The target was a PEP-CTERM protein-sorting domain-containing protein from Rugamonas.

Target sequence: MNMTTKAALAAIALTASMFAPQAQAATPVDHALVNLIDFNSDNLGNSFAGAGDFSDHFTFTTDASAYITDALLHTVKTEVTISSFGLYLASNNSLVGSSAIEVSETDSSVAQAGSGYWRFSGVNIAANTDYYVAVNGSVLSTSGTAYGGTVFITAVPEPETYAMLLGGLGIMAFLARRRKAA

Starting minibinder sequence: GWRMVSKLFFIGGKIINADIDVEVEEDDDKIKIKIEIENDDDDVDFPDETIDIVTDLEPGKYKDDDNGVDIIVIDDFIFLTSDNFIIILKKEDD

Here is the predicted structure of the unmutated complex.
């Protein structure tokens, strides 16, 4: 047992300072987006019975295609505050490209009272790679609430450089075979 | 036309099974939306509901105070929210 209550309170205060609010207060909960790749869209969402912080990871793995990813979410009035919304690379938890969401309930041509929306668009993702969409925030309601949204993907044609390179190598291989007659 | 791309129905912070059908008609610069919600949950009893909404198609935020529905029109989406649901409609191109 600690020798003094004052020493224990000082230790608790130091520990509390070490656990001061940060981007990762809540433990992430994984939700698989099982329909995203096959159907080019899937649902984002969660519901909450009471107040508290949350972290939701909506996970998926791309197939042999590269994609452009767009996503939207909306909350019920001001009962849920979204602190971050973005796309991440699962291997190292890094934010993908310029997909960081500027979270603002008033950041569009639409002024909102009691409801917010968040979006990111035009985010390039690679083939055969593990990703997740992260939604982090706080529930302010004690009577129950939710957020909902959608993520979309669009297949990306091969970059012109790769297409030109592959076509050029094919043409050169074909021409090299023909030129052996000399 | 308009398609429902997301739906969430909830009571007291619990996701509830509901059959939601949405019919959408465009008339000039307005849109008419009928939402039919039928109970499909074995454990929770709630009444069926029909909601009729008329709103503008111009980008903006709108309210249907009679039904308690907030409406956001932005890009090719319409967001419909109440205390019990979130519905997202997307305009389909050819």

Every structure and binding outcome here was predicted from a model of the interface, not measured.

The first candidate combined p.Lys61Tyr and p.Asp75Asn. Binder Lys61 had only grazed target Val110 and Ser115, while binder Asp75 formed a salt bridge with target Arg119. Carrying both substitutions, the binder was predicted to attach less firmly, so the starting design remained the incumbent. No reliable pose emerged. Neutralizing the partner of Arg119 may have hurt, but the two changes could not be separated.

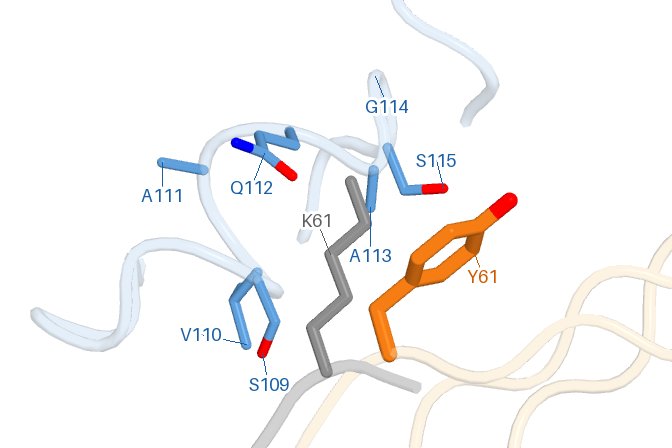
Binder p.Lys61Tyr beside target Ser109 through Ser115, with the old side chain gray, the new one orange and target residues blue. Dashes in these pictures mark polar contacts in a single prediction; the text goes by what most predictions agree on, which may be fewer bonds.

Next came p.Phe77Tyr, on a binder strand where the phenylalanine rested against target Leu72 and Phe152. Predicted affinity improved, and this became the incumbent. The tyrosine kept those contacts and added a hydrogen bond to target Asp70. An aromatic ring tipped with a hydroxyl probably suited this hydrophobic patch with an acid at its edge.

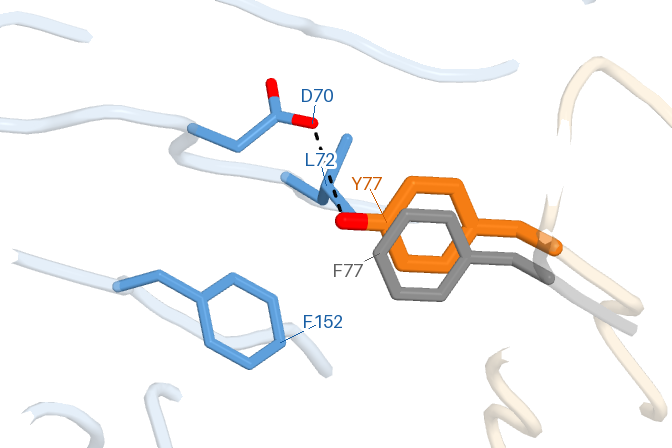
Binder p.Phe77Tyr with target Asp70, Leu72 and Phe152.

The third candidate carried p.Val5Glu, p.Phe10Ile and p.Gly13Ile. Binder Val5 had touched target Phe152. In the binder loop that followed, Phe10 lay against target Val76, Thr145 and Ala146, and the binder's Gly13 backbone hydrogen-bonded to target Ser47 and Phe48. The substitutions made predicted binding far weaker and were dropped. The complex could not be modelled with confidence. A charge beside an aromatic surface, a lost ring and a bulky replacement for glycine were all plausible causes.

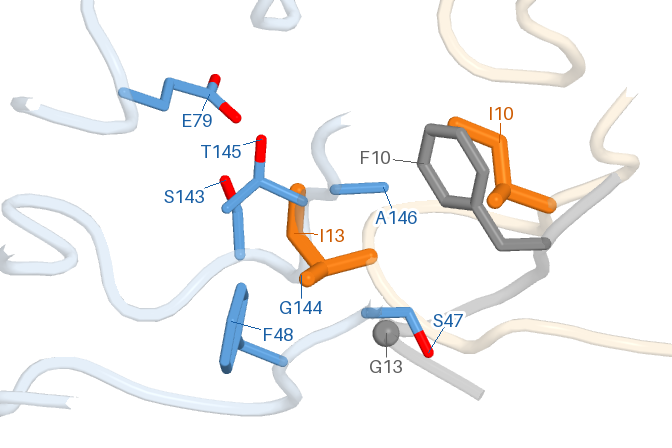
Binder p.Phe10Ile and p.Gly13Ile laid onto the earlier pose, near target Ser47, Phe48, Thr145 and Ala146.

With p.Ile74Arg, the change fell on a binder loop residue that had leaned on target Tyr117. In the prediction it helped binding, and it was kept. The arginine lay along target Glu105 and formed a salt bridge with it, although binder Asp75 lost its bridge to target Arg119. Reaching that acid with a long, positive side chain apparently outweighed the loss.

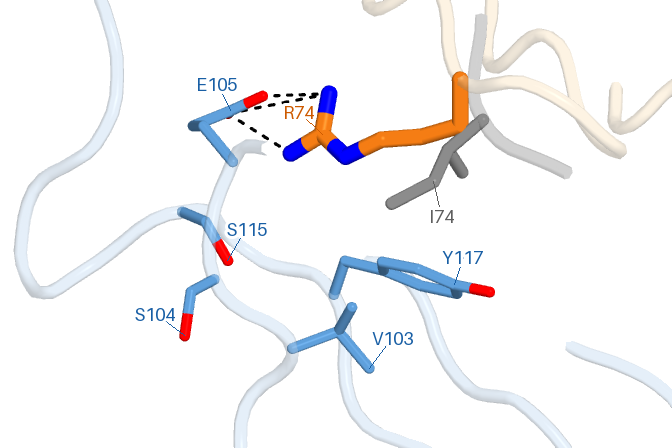
Binder p.Ile74Arg with target Val103, Ser104, Glu105 and Tyr117.

The fifth candidate paired p.Ser6Asn with the reversion p.Tyr77Phe. In the incumbent, binder Ser6 hydrogen-bonded to the backbone of target Gly149, and binder Tyr77 contacted target Leu72. Under this variant, interaction was predicted to be disfavoured, and the incumbent stayed. Binder Asn6 kept the backbone bond and added one to target Asn43, while the phenylalanine touched target Asp70, Leu72 and Phe152. These contacts did not explain the decline, though it agreed with the earlier preference for tyrosine.

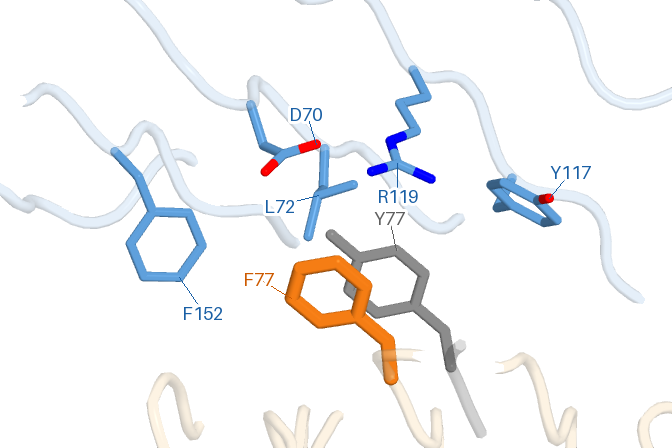
Binder p.Tyr77Phe with target Asp70, Leu72 and Phe152.

Then p.Asp70Ala replaced a binder strand residue that had sat against target Lys77 in a salt bridge. Once it was made, the binder was expected to grip far more loosely than the incumbent, and the change was discarded. The pose shifted, leaving the alanine against target Ala113. The aspartate had probably helped hold the binder in register.

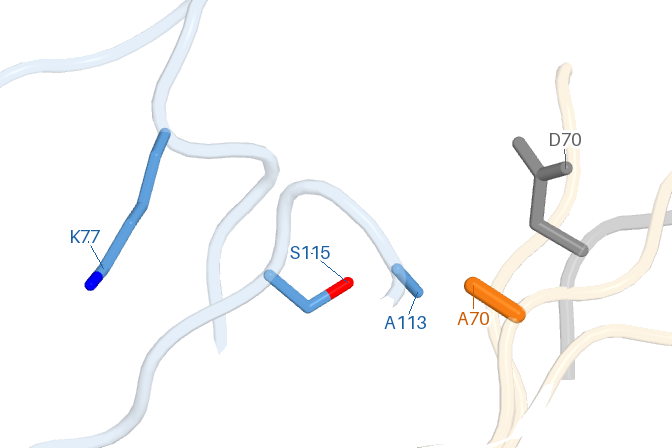
Binder p.Asp70Ala with target Lys77, Ala113 and Ser115.

The seventh candidate joined p.Asp76Arg to p.Tyr77Phe. Binder loop residue Asp76 had been salt-bridged to target Arg119, with binder Tyr77 on target Leu72. With this pair, the binder was predicted to attach less firmly, so neither was kept. The phenylalanine still met Leu72. The new arginine found a salt bridge with target Asp70 but sat close to the positive Arg119, so repulsion, the missing hydroxyl or both may have been responsible.

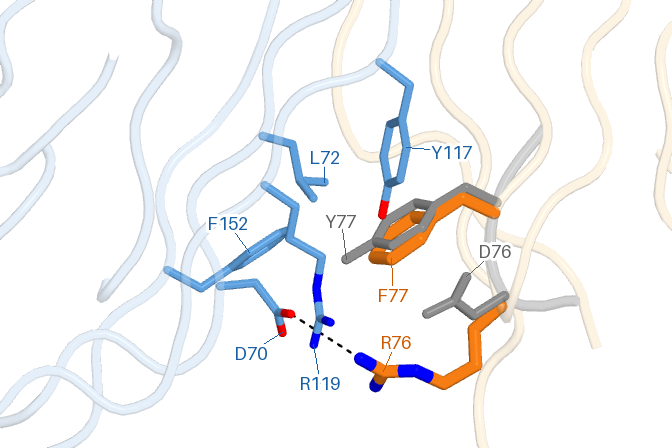
Binder p.Tyr77Phe and p.Asp76Arg with target Asp70, Leu72 and Arg119.

Near the binder's N-terminus, p.Arg3Tyr, p.Lys7Asn and p.Ile15Pro were tried together. On the binder's first strand, Arg3 had no lasting contact and Lys7 only brushed target Asn43. Binder loop residue Ile15 touched target Asn46 and hydrogen-bonded through its backbone to target Ser47. Predicted affinity improved greatly, and all three were carried forward.

The new residues did little directly: the tyrosine found no steady partner, the asparagine grazed Asn43 and the proline grazed Ser47. Around them, binder Ser6 gained a hydrogen bond to target Asn43, and binder Leu8 and Phe10 settled against target Asn46 and Ser47 respectively, while binder Thr81 and Ile86 lost some packing. Proline restricts the backbone and might have reseated the loop, but no candidate isolated its contribution.

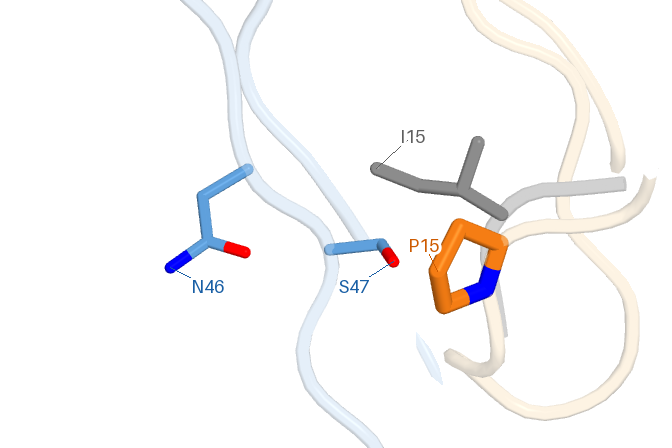
Binder p.Ile15Pro with target Asn46 and Ser47.

The ninth candidate made two strand substitutions, p.Ser6Gly and p.Ile72Asp. Binder Ser6 had hydrogen-bonded to target Asn43 and Gly149, and binder Ile72 had rested on target His74. The pair made computed binding stronger and entered the incumbent. Glycine gave up the serine's bonds, whereas the aspartate stayed against His74 and hydrogen-bonded to it. Binder Lys61 and Arg74 gained bonds to the target backbone at Ser115 and Val103 respectively, and binder Asp76 bridged to target Arg119. A polar partner plausibly suited the histidine, though the glycine could also have contributed.

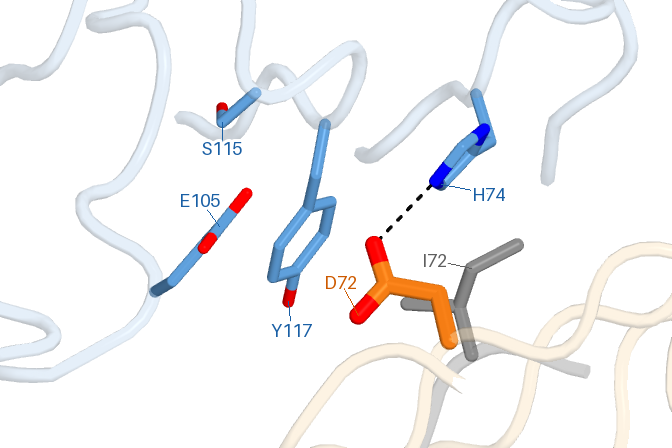
Binder p.Ile72Asp with target His74, Glu105, Ser115 and Tyr117.

Next were p.Ile11Lys, p.Lys61Val and p.Asp72Phe. Binder Ile11 had no stable partner, binder Lys61 now held target Glu105 by a salt bridge and target Ser115 by a hydrogen bond, and binder Asp72 was bonded to target His74. Evaluated in the model, the set hurt binding and was dropped. The new lysine made no lasting contact, the valine touched target Val110, and the phenylalanine lay on His74 and Ser115. Binder Arg74 lost its bonds to the target backbone but gained a salt bridge to Glu105. Hydrophobic contact seemed a poor trade for this polar network.

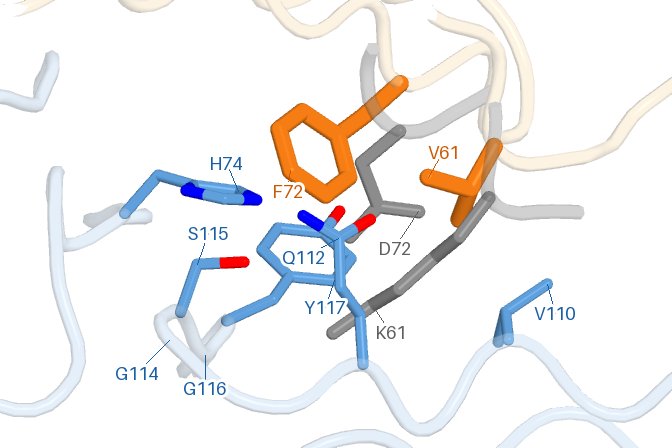
Binder p.Lys61Val and p.Asp72Phe with target His74, Val110 and Ser115.

The eleventh candidate combined p.Asp72Asn, at the partner of target His74, with p.Ile88Thr, at a binder strand position covering target Leu72 and Gly149. Interaction was predicted to be strongly disfavoured, and the incumbent stood. Both new side chains made only glancing contact, and binder Arg74 and Tyr77 lost hydrogen bonds, despite gains elsewhere. The histidine may have preferred a charged acceptor, and threonine may have been too small and polar to cover the leucine, but neither was tested alone.

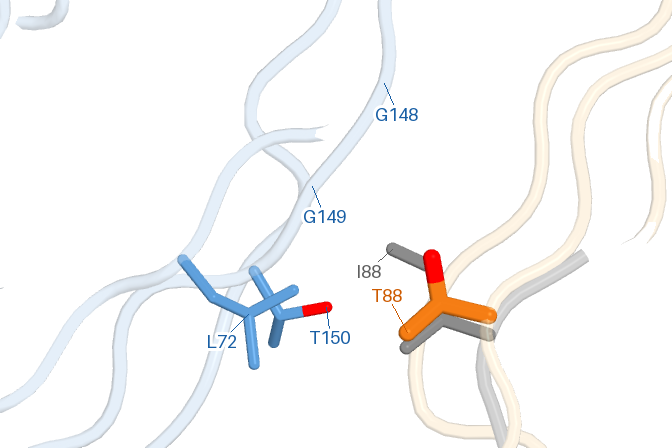
Binder p.Ile88Thr with target Leu72, Gly148, Gly149 and Thr150.

In p.Tyr77Asn, the residue replaced had been hydrogen-bonded to target Asp70 and nestled against target Leu72 and Phe152. With that change, the binder was expected to grip far more loosely than the incumbent, so tyrosine stayed. There was no trustworthy pose to inspect. Taken with the phenylalanine candidates, the result suggested that the ring provided the essential packing and that a short polar group could not stand in for it.

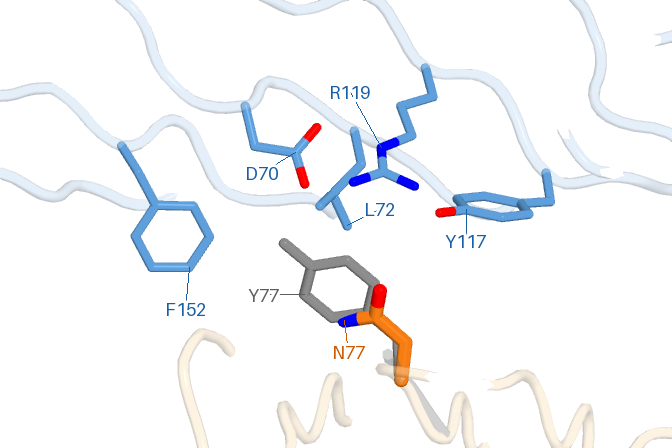
Binder p.Tyr77Asn laid onto the earlier pose, with target Asp70, Leu72 and Phe152.

The thirteenth candidate, p.Ser82Gln, altered a binder loop residue that had just skimmed target Val76. Carrying it, the binder was predicted to attach less firmly, and it was set aside. The glutamine also only skimmed Val76. Binder Phe10 gained contact with that valine, and binder Asp83 was no longer close to the like charge of target Glu79, so the contacts offered no clear explanation.

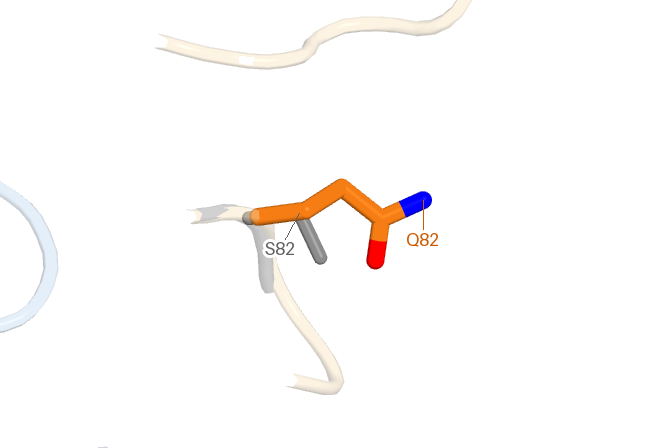
Binder p.Ser82Gln, with the old binder laid onto the new pose.

Then came p.Gly13Thr with p.Asp70Glu. Binder Gly13 had made backbone hydrogen bonds to target Ser47 and Phe48, and binder Asp70 had lain against target Lys77. Predicted affinity was severely compromised, and neither was retained. The threonine touched target Ala49 without those backbone bonds, while the glutamate left Lys77 and merely brushed target Gly114 and Ser115. The loop may have needed glycine's conformational freedom, and keeping the charge at binder position 70 had not preserved its contact. Either could have driven the decline.

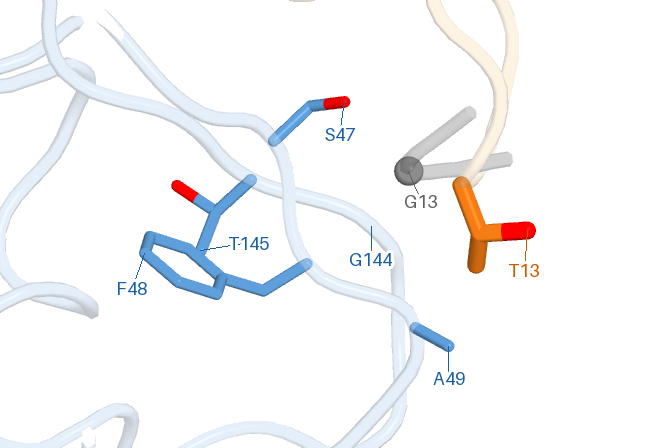
Binder p.Gly13Thr with target Ser47, Phe48 and Ala49.

The fifteenth candidate changed the same loop with p.Phe10Ile and p.Gly12Ala. Binder Phe10 had spanned target Ser47, Thr145 and Ala146, and binder Gly12 had lightly touched target Ala49, Ser143 and Gly144. The pair made modelled binding much weaker and was discarded. The alanine kept the same faint contacts, but the isoleucine no longer reached Ser47, and binder Leu8, Lys61 and Arg74 lost interactions too. A broad ring probably bridged this surface better, although alanine might also have strained the loop.

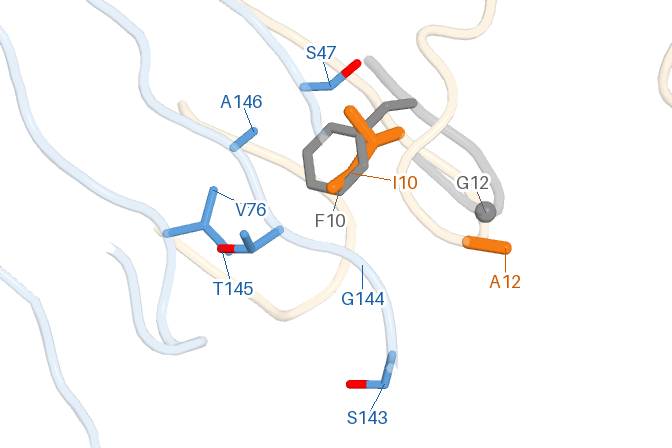
Binder p.Phe10Ile and p.Gly12Ala with target Ser47, Gly144, Thr145 and Ala146.

Further along that loop, p.Lys14Phe and p.Pro15Arg replaced binder residues that had each grazed target Ser47. In the prediction they neither clearly helped nor hurt binding, so the incumbent remained. The phenylalanine rested on target Ala49, and the arginine hydrogen-bonded to the backbone of target Gly45 and, through its own backbone, to Ser47. The added contacts may have been offset by losing proline's rigidity.

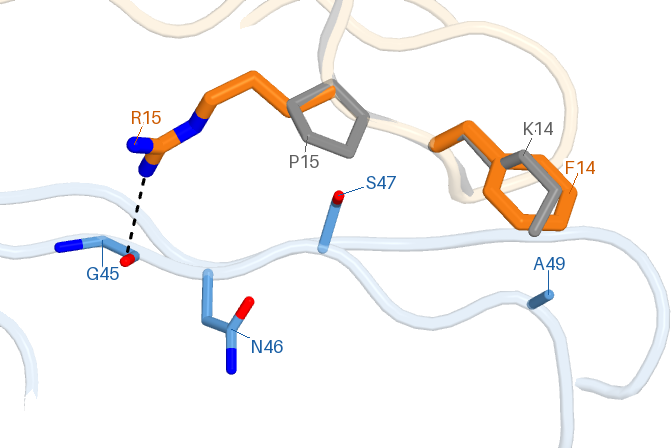
Binder p.Pro15Arg and p.Lys14Phe with target Gly45, Asn46, Ser47 and Ala49.

The seventeenth candidate carried p.Gly12Asp, p.Lys61Ala and p.Phe79Tyr. Binder Gly12 had skirted target Ala49, Ser143 and Gly144, binder Lys61 had engaged target Glu105 and Ser115, and binder strand residue Phe79 had covered target Leu72, His74 and Tyr117. Under this variant, interaction was computed to be disfavoured, and it was not kept. The aspartate made only faint contact, the alanine had no steady partner, and the new tyrosine missed Tyr117. Binder Arg74 also lost its bonds to the target backbone, as it had alongside p.Lys61Val, suggesting that the lysine supported that network.

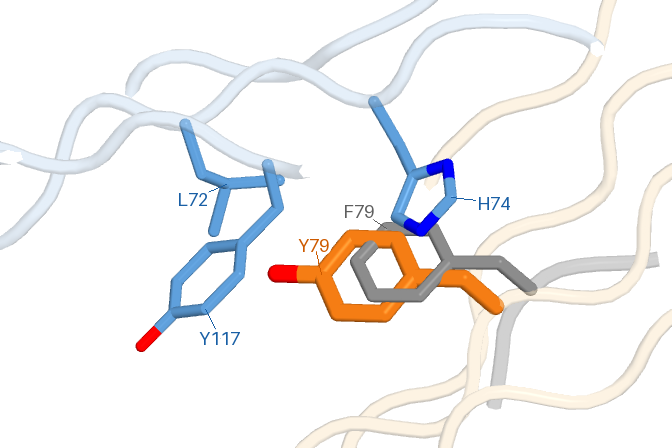
Binder p.Phe79Tyr with target Leu72, His74 and Tyr117.

The best design overall was the ninth candidate, predicted to bind far better than the start and with a confidently modelled interface. It carried p.Arg3Tyr, p.Ser6Gly, p.Lys7Asn, p.Ile15Pro, p.Ile72Asp, p.Ile74Arg and p.Phe77Tyr.

Final sequence: GWYMVGNLFFIGGKPINADIDVEVEEDDDKIKIKIEIENDDDDVDFPDETIDIVTDLEPGKYKDDDNGVDIDVRDDYIFLTSDNFIIILKKEDD

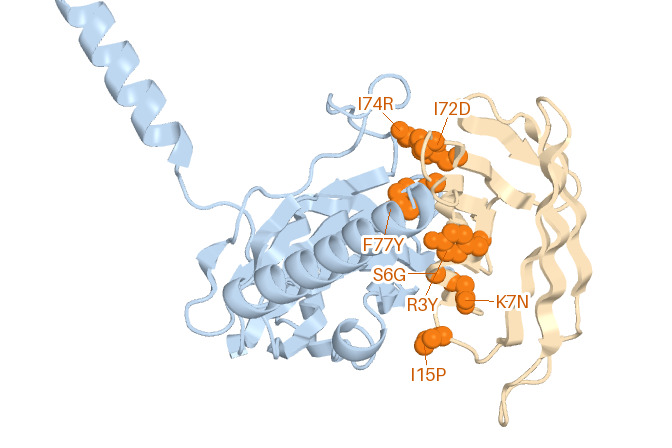
The whole final complex, with the target pale blue, the binder pale orange and side chains that differ from the start as orange spheres.

For this target, the predictions favoured a hydrophobic binder sheet bordered by specific polar partners. Binder Tyr77, Phe79 and Ile88 covered target Leu72, with binder Ile86 on the neighbouring surface around target Val76. Position 77 did best with a ring whose hydroxyl could reach target Asp70. At the border, the favoured binder had positive Arg74 and Lys61 near target Glu105, and short acids at positions 70, 72 and 76 facing target Lys77, His74 and Arg119 respectively. Its first loop worked best with an aromatic Phe10 and with Gly13 free to pair with the target backbone.

The predictions argued most directly against removing the ring at binder position 77, trimming binder Asp70 to alanine or lengthening binder Ser82 to glutamine. Less certainly, because those substitutions came in groups, they disfavoured enlarging the loop glycines, making position 88 small and polar, swapping the charges at 61 and 72 for neutral side chains, and placing a positive charge beside target Arg119.